Designing a minibinder for a Planctomycetaceae hydrolase

The target, 1,4-dihydroxy-2-naphthoyl-CoA hydrolase, or possibly one domain of it: MSDKISTYVHRRQVQFSETDMAGIVHFAQFYRYMEEAEHAFLRSVGLSVMMHNADGSILGWPRVRCQCGFKAPAFFEDQLDIEVRVQRIGVKSLTLDFIVTRDDGPEANGGRPTLIAEGSMKTVACTFTPDRKMTSVPVPEAFLSRVEEAGE

The starting binder, 89 residues long: SRRAALEALVERFNAAAREEQDAFNARYESDGYTLAVSARITDDGLLEITSEIELPLNPEGEARRDEAIEALEKVAVEGGNSALWQVAQ

Predicted structure:
């Protein structure tokens, strides 16, 4: 069994400021939820989307592709599970998939969660110097040692 | 301009929603930047909204992404985003 992680479930509750007057989350809000889940995933293995290098440069992950498919409404106070899956580890890129479900509790829907949204995010490892020069770099060993592709 | 094109895309979506069209697609592309939005009623009678943002790899990409997300947030039908979900329920 690998010690590396390929999936992570980020759990969060819908907040009032995230909803419209009918208490429904706007479909574009799921891009922000996916970003929140990405941060939580990396944090769970001791990493971050922004890391300081000893030479003063900063490792970041500019996004080059984001996609979101919105399938069902989510409401104020819904409990959302956001599963992050490592779809692909390229030479300089990381592609994550997201599956957003609502936990309706054990008494609802036969105990099965409801699919709310799906998405993906492709990011590229880059260093930023103090003078703001951006250079793409191979995925750092710190990431390769802790995450792996989820497979099918 | 990109701002004007994004506003036009949003208005086209909102107009299609006000007319209760069964499907809508719009796409903006320029210089490696893409914003695509679609909505449709699935075979199972559910409303699906899909969007995609593609960005060139450069220092301004995050700001362009934020602009795309902000434009999508202005997608509104009569009574706001909630009206789209009345069809799905």
């Amino acid at each position: 069994m690998s010690d590396k992680i390929s999936t992570y479930v980020h759990r969060r509750q819908v907040q009032f400021s995230e909803t419209d007057m009918a208490g429904i989350v706007h479909f574009a809000q799921f891009y922000r939820y996916m970003e929140e889940a990405e941060h939580a995933f990396l944090r769970s293995v001791g990493l971050s989307v922004m890391m300081h290098n000893a030479d003063g440069s900063i490792l970041g992950w500019p996004r080059v592709r984001c996609q979101c498919g919105f399938k069902a409404p989510a409401f104020f106070e819904d409990q959302l599970d956001i599963e992050v899956r490592v779809q692909r580890i390229g030479v300089k890129s990381l592609t994550l998939d997201f599956i957003v479900t609502r936990d309706d509790g054990p008494e609802a829907n036969g105990g099965r969660p409801t699919l709310i949204a799906e998405g993906s995010m492709k990011t590229v490892a880059c260093t930023f110097t103090p003078d703001r020069k951006m250079t793409s770099v191979p995925v750092p060993e710190a990431f390769l040692s802790r995450v792996e592709e989820a497979g099918e | 301009s990109r701002r004007a094109a994004l506003e036009a895309l949003v208005e086209r979506f909102n107009a299609a929603a006000r007319e209760e069209q069964d499907a809508f697609n719009a796409r903006y592309e320029s210089d490696g930047y893409t914003l695509a939005v679609s909505a449709r009623i699935t075979d199972d009678g559910l409303l699906e909204i899909t969007s995609e943002i593609e960005l060139p790899l450069n220092p301004e990409g995050e700001a362009r992404r934020d602009e795309a997300i902000e434009a999508l947030e202005k997608v509104a039908v009569e009574g706001g985003n909630s009206a789209l979900w009345q069809v799905a329920q």

The binder's second strand pairs with a target strand running from Val64 to Phe70. Its second helix lies against target Phe27, Tyr31, Arg32 and Glu35, and the loop between them reaches Met134. All structures and outcomes here are computed by a prediction model, with nothing measured in a lab. Each trial compares one binder mutation with the reference, the best design so far.

What happens on changing glutamate 73 to aspartate? This helix residue forms a salt bridge with target Arg32 and a backbone hydrogen bond to His26. Predicted affinity is about the same, so glutamate stays. Aspartate keeps both interactions, suggesting that a shorter acid suffices.

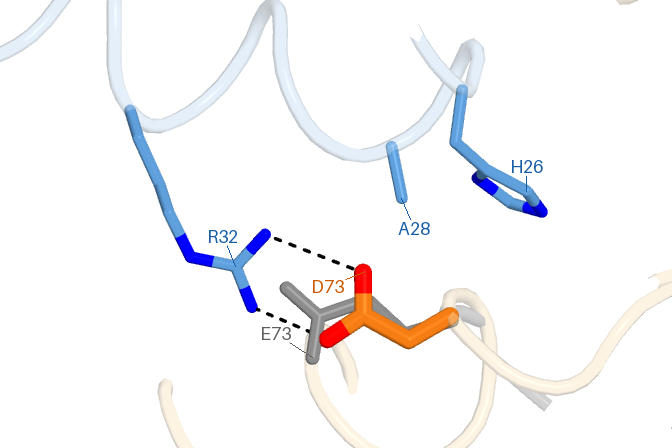
Glutamate 73 to aspartate beside target His26 and Arg32, with the old side chain gray, the new one orange and target residues blue. The close-ups each come from a single predicted structure, whose polar contacts are dashed; a bond that most other predictions lack is treated as absent in the text.

How does glutamate 62 to arginine fare? From the same helix, the glutamate pairs with target Arg63 and hydrogen-bonds to its backbone. The mutant is expected to be a stronger binder and becomes the reference. Arg62 makes no steady target contact, but binder Phe13 and Val37 now touch target Phe27, and binder Leu55 meets Arg63. The gain may come from a subtle reseating of the binder.

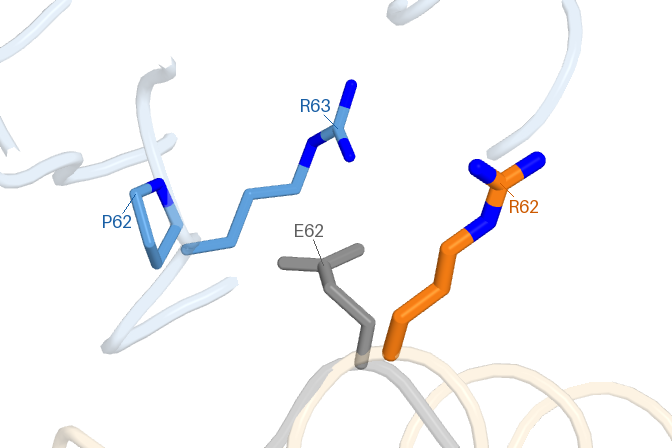
Glutamate 62 to arginine, with target Pro62 and Arg63.

What about arginine 65 to valine? This helix arginine bridges to target Glu35 and rests against the like-charged Arg63. By the model, binding is about as likely as before, and the reference stands. Valine still touches Arg63, while binder Arg62 takes over the bridge to Glu35, probably offsetting the loss.

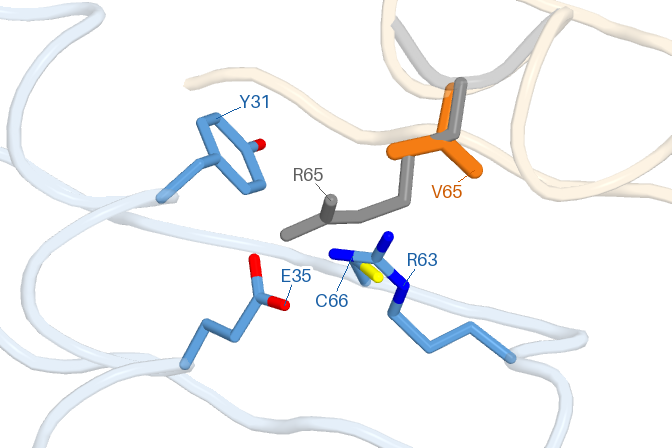
Arginine 65 to valine, near target Glu35 and Arg63.

Does leucine 57 to isoleucine matter? This loop leucine nestles among target Pro62, Val64, Val124, Cys126 and Met134. The mutation is computed to be roughly neutral and is not kept. Isoleucine loses Pro62 and Cys126 but holds the rest, apparently enough of this hydrophobic patch.

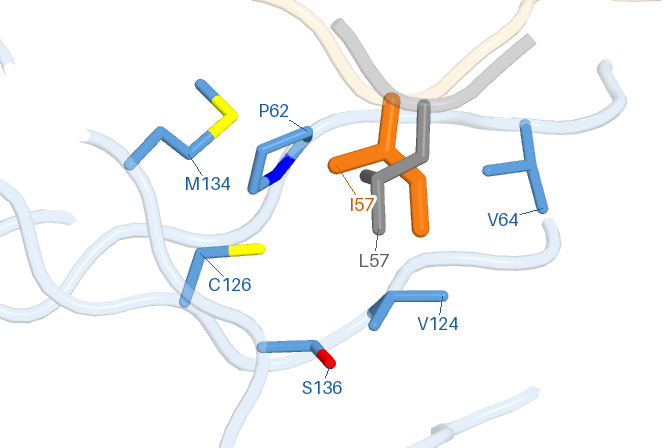
Leucine 57 to isoleucine, among target Val64, Val124 and Met134.

And leucine 57 to phenylalanine, in that same patch? Predicted affinity is lower. The ring retains the leucine's partners and adds target Ser136, but binder Phe13 and Val37 leave target Phe27. Extra bulk may shift the binder, whereas the leucine-sized isoleucine fits.

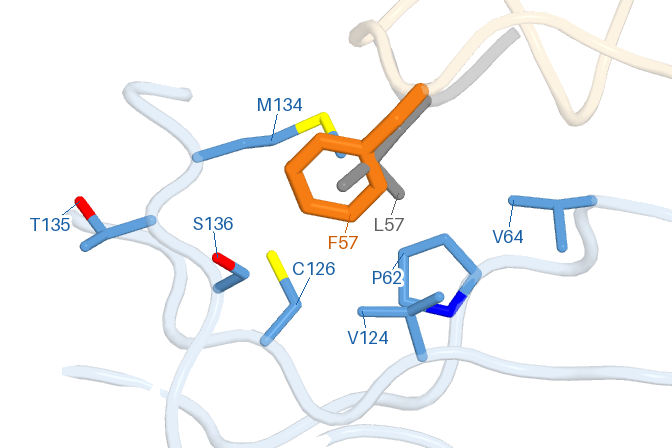
Leucine 57 to phenylalanine, among target Val64, Met134 and Ser136.

What follows from leucine 55 to tryptophan? This strand residue touches target Arg63 and Val64, pairing with the latter's backbone. A weaker binder is expected. Tryptophan adds contact with Cys66 and a hydrogen bond to the Arg63 backbone, yet binder Val75 and Ala76 lose target Phe27. The large ring may nudge the helix out of place.

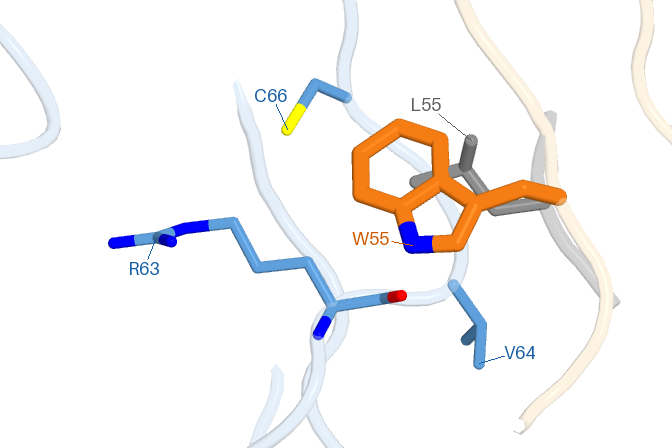
Leucine 55 to tryptophan, beside target Arg63, Val64 and Cys66.

What does serine 82 to asparagine do? The serine, in the third helix, hydrogen-bonds to target Asp20. Predicted affinity hardly moves, and serine stays. Asparagine gives up that bond and leans on target Ala22, so the bond seems dispensable.

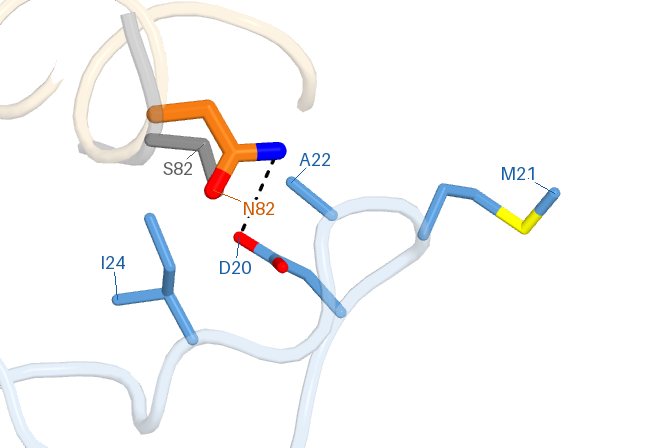
Serine 82 to asparagine, near target Asp20 and Ala22.

How does the model treat isoleucine 49 to phenylalanine? This strand isoleucine sits against target Phe27 and Phe70, with a backbone hydrogen bond to Phe70. It finds the mutant far less likely to bind. Phenylalanine keeps the Phe70 interactions but loses Phe27, suggesting that a flat ring cannot fit between them as the branched chain does.

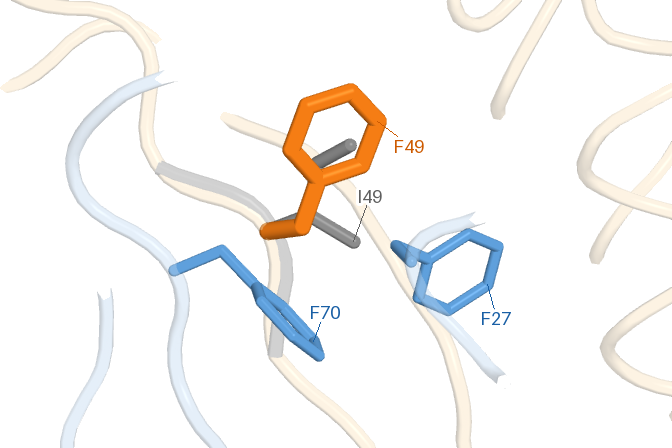
Isoleucine 49 to phenylalanine, with target Phe27 and Phe70.

What comes of glutamate 48 to isoleucine? On the same strand, the glutamate forms a salt bridge with target Lys71. This is expected to reduce affinity sharply. Isoleucine touches the lysine but cannot pair with its charge, the likely cost, and binder Phe13 and Ala76 also part from target Phe27.

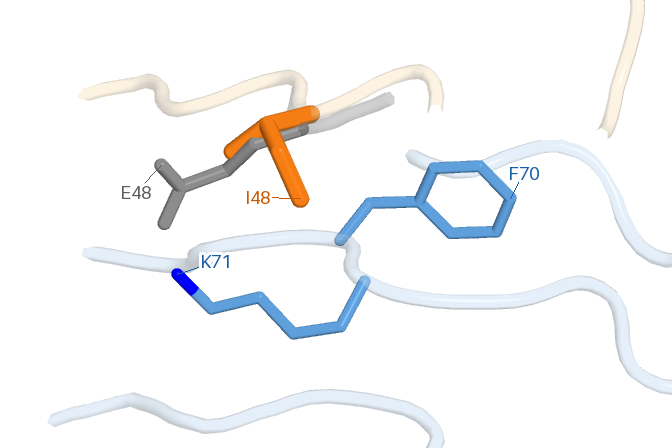
Glutamate 48 to isoleucine, beside target Phe70 and Lys71.

What is the effect of alanine 76 to glycine? The alanine rests on target Phe27 from the second helix. Expected binding strength is essentially unchanged, and alanine remains. Glycine only grazes the ring, so the methyl group probably contributes little.

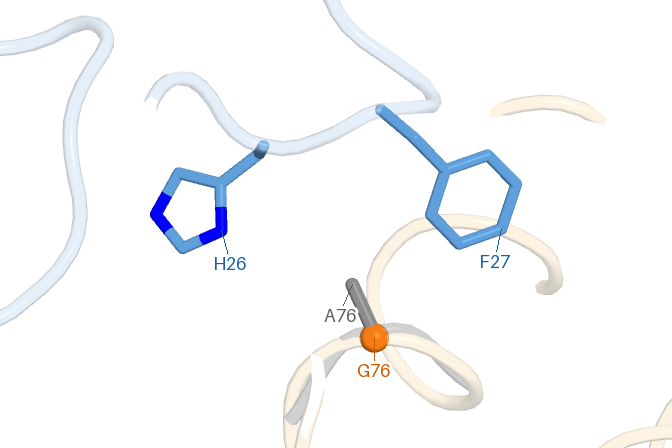
Alanine 76 to glycine, near target His26 and Phe27.

What about threonine 50 to serine? This strand residue only brushes target Cys68, Gly69 and Phe70. The model sees no real change in affinity, and the reference stands. Serine faintly touches Cys68 and Gly69, consistent with a side chain that carries little of the interface.

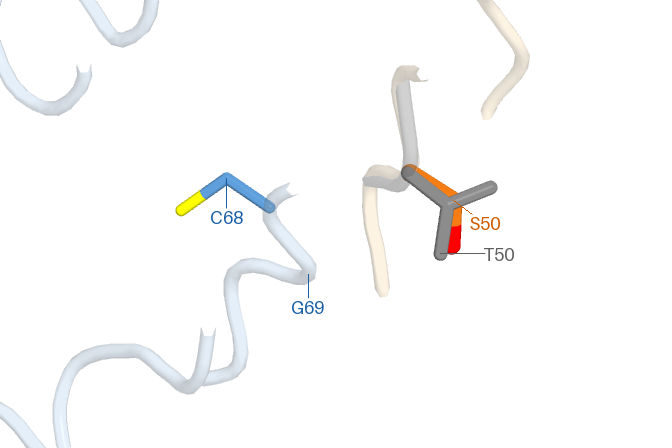
Threonine 50 to serine, opposite target Cys68 and Gly69.

How does proline 59 to lysine turn out? This loop proline lies against target Met134. The mutation is computed to be strongly unfavorable. Lysine keeps that contact and hydrogen-bonds to the backbone of target Arg132, but binder Phe13 and Val37 lose target Phe27. Proline's rigidity may be what holds the loop in shape.

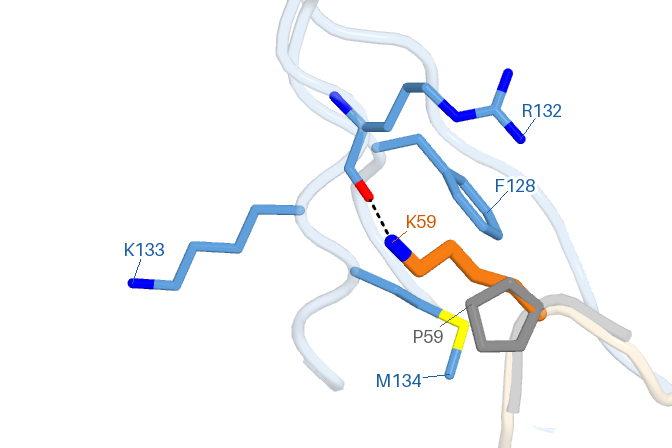
Proline 59 to lysine, near target Arg132 and Met134.

What happens with arginine 65 to glutamine? The reference arginine still bridges to target Glu35 and touches Arg63. The design is less likely to bind, by the model. Glutamine hydrogen-bonds to Arg63, but binder Arg62 does not pick up Glu35 as it does with valine. That unreplaced salt bridge may explain the difference.

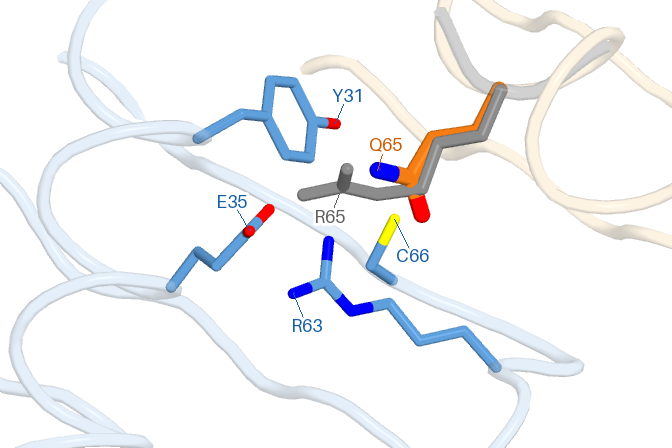
Arginine 65 to glutamine, near target Glu35 and Arg63.

And arginine 65 to tyrosine, replacing those same contacts? This is expected to enhance affinity, and the mutant becomes the reference, with Arg62 carried along. Tyrosine lies against target Arg63 and Cys66, while binder Arg62 bridges to Glu35. Valine allows that handover too, so the ring's added packing plausibly supplies the gain.

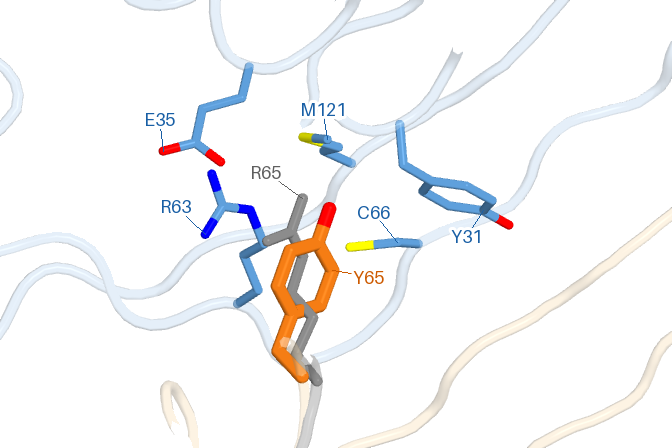
Arginine 65 to tyrosine, among target Glu35, Arg63 and Cys66.

What does asparagine 58 to glutamine bring? This loop residue has only a glancing contact with target Met134. Predicted affinity is much lower. Glutamine touches Met134 just as lightly, so its own contacts do not explain the drop, though binder Phe13 and Val37 lose target Phe27.

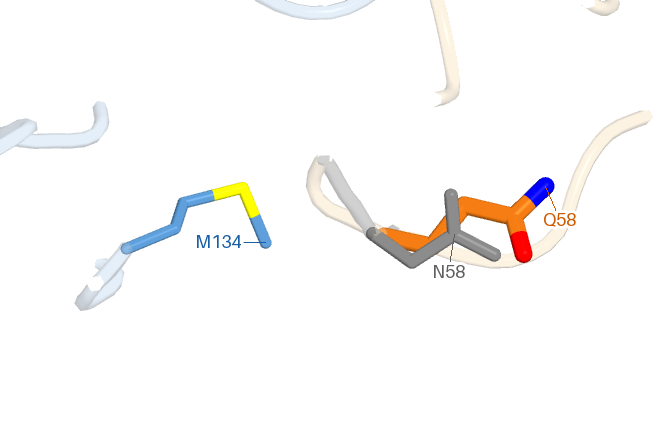
Asparagine 58 to glutamine, beside target Met134.

What of asparagine 58 to phenylalanine, at the same spot beside Met134? A far weaker binder is expected. The ring also merely skims the methionine. Since both polar and aromatic replacements fare poorly, asparagine may be shaping the binder's own loop.

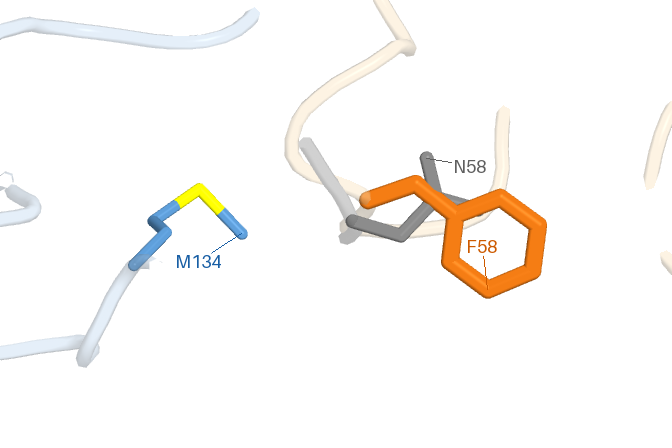
Asparagine 58 to phenylalanine, beside target Met134.

How does glutamate 52 to phenylalanine compare? This strand glutamate lies against target Gln67. The mutation is computed to be unfavorable. The ring contacts target Arg65 instead, and binder Leu55 loses its packing on target Val64. An acid probably suits this polar, positively charged surface better.

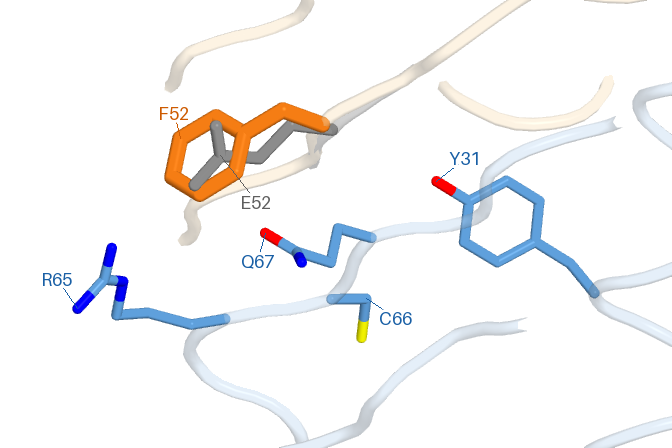
Glutamate 52 to phenylalanine, near target Arg65 and Gln67.

The best design combines glutamate 62 to arginine with arginine 65 to tyrosine. Its predicted affinity is far higher than the starting binder's, and its interface is modelled with confidence.

Its sequence: SRRAALEALVERFNAAAREEQDAFNARYESDGYTLAVSARITDDGLLEITSEIELPLNPEGRARYDEAIEALEKVAVEGGNSALWQVAQ

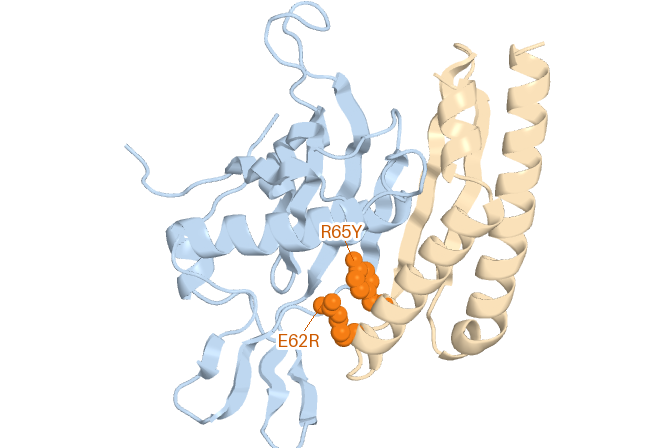
The final complex, with the target pale blue, the binder pale orange and the side chains that differ from the start as orange spheres.

What does this target want from a binder? The predictions favor a strand paired with target Val64, Cys66, Cys68 and Phe70, carrying acids at binder positions 48 and 52 and aliphatic side chains at 49 and 55. In the following loop, they favor leucine or isoleucine at 57 for the patch around target Val124 and Met134, then Asn58 and Pro59.

On the second helix, they favor binder Tyr65 against target Arg63 and Cys66, with binder Arg62 reaching target Glu35. Either acid serves at binder position 73 opposite target Arg32, and the small changes tried at binder positions 50, 76 and 82 are tolerated. Hydrophobic cover of target Phe27 also seems valuable, since it thins in most designs predicted to be weaker.

The predictions argue against aromatic rings at binder positions 49, 52, 55 and 57, glutamine at 65, replacing Asn58 or Pro59, and losing the salt bridge to target Lys71.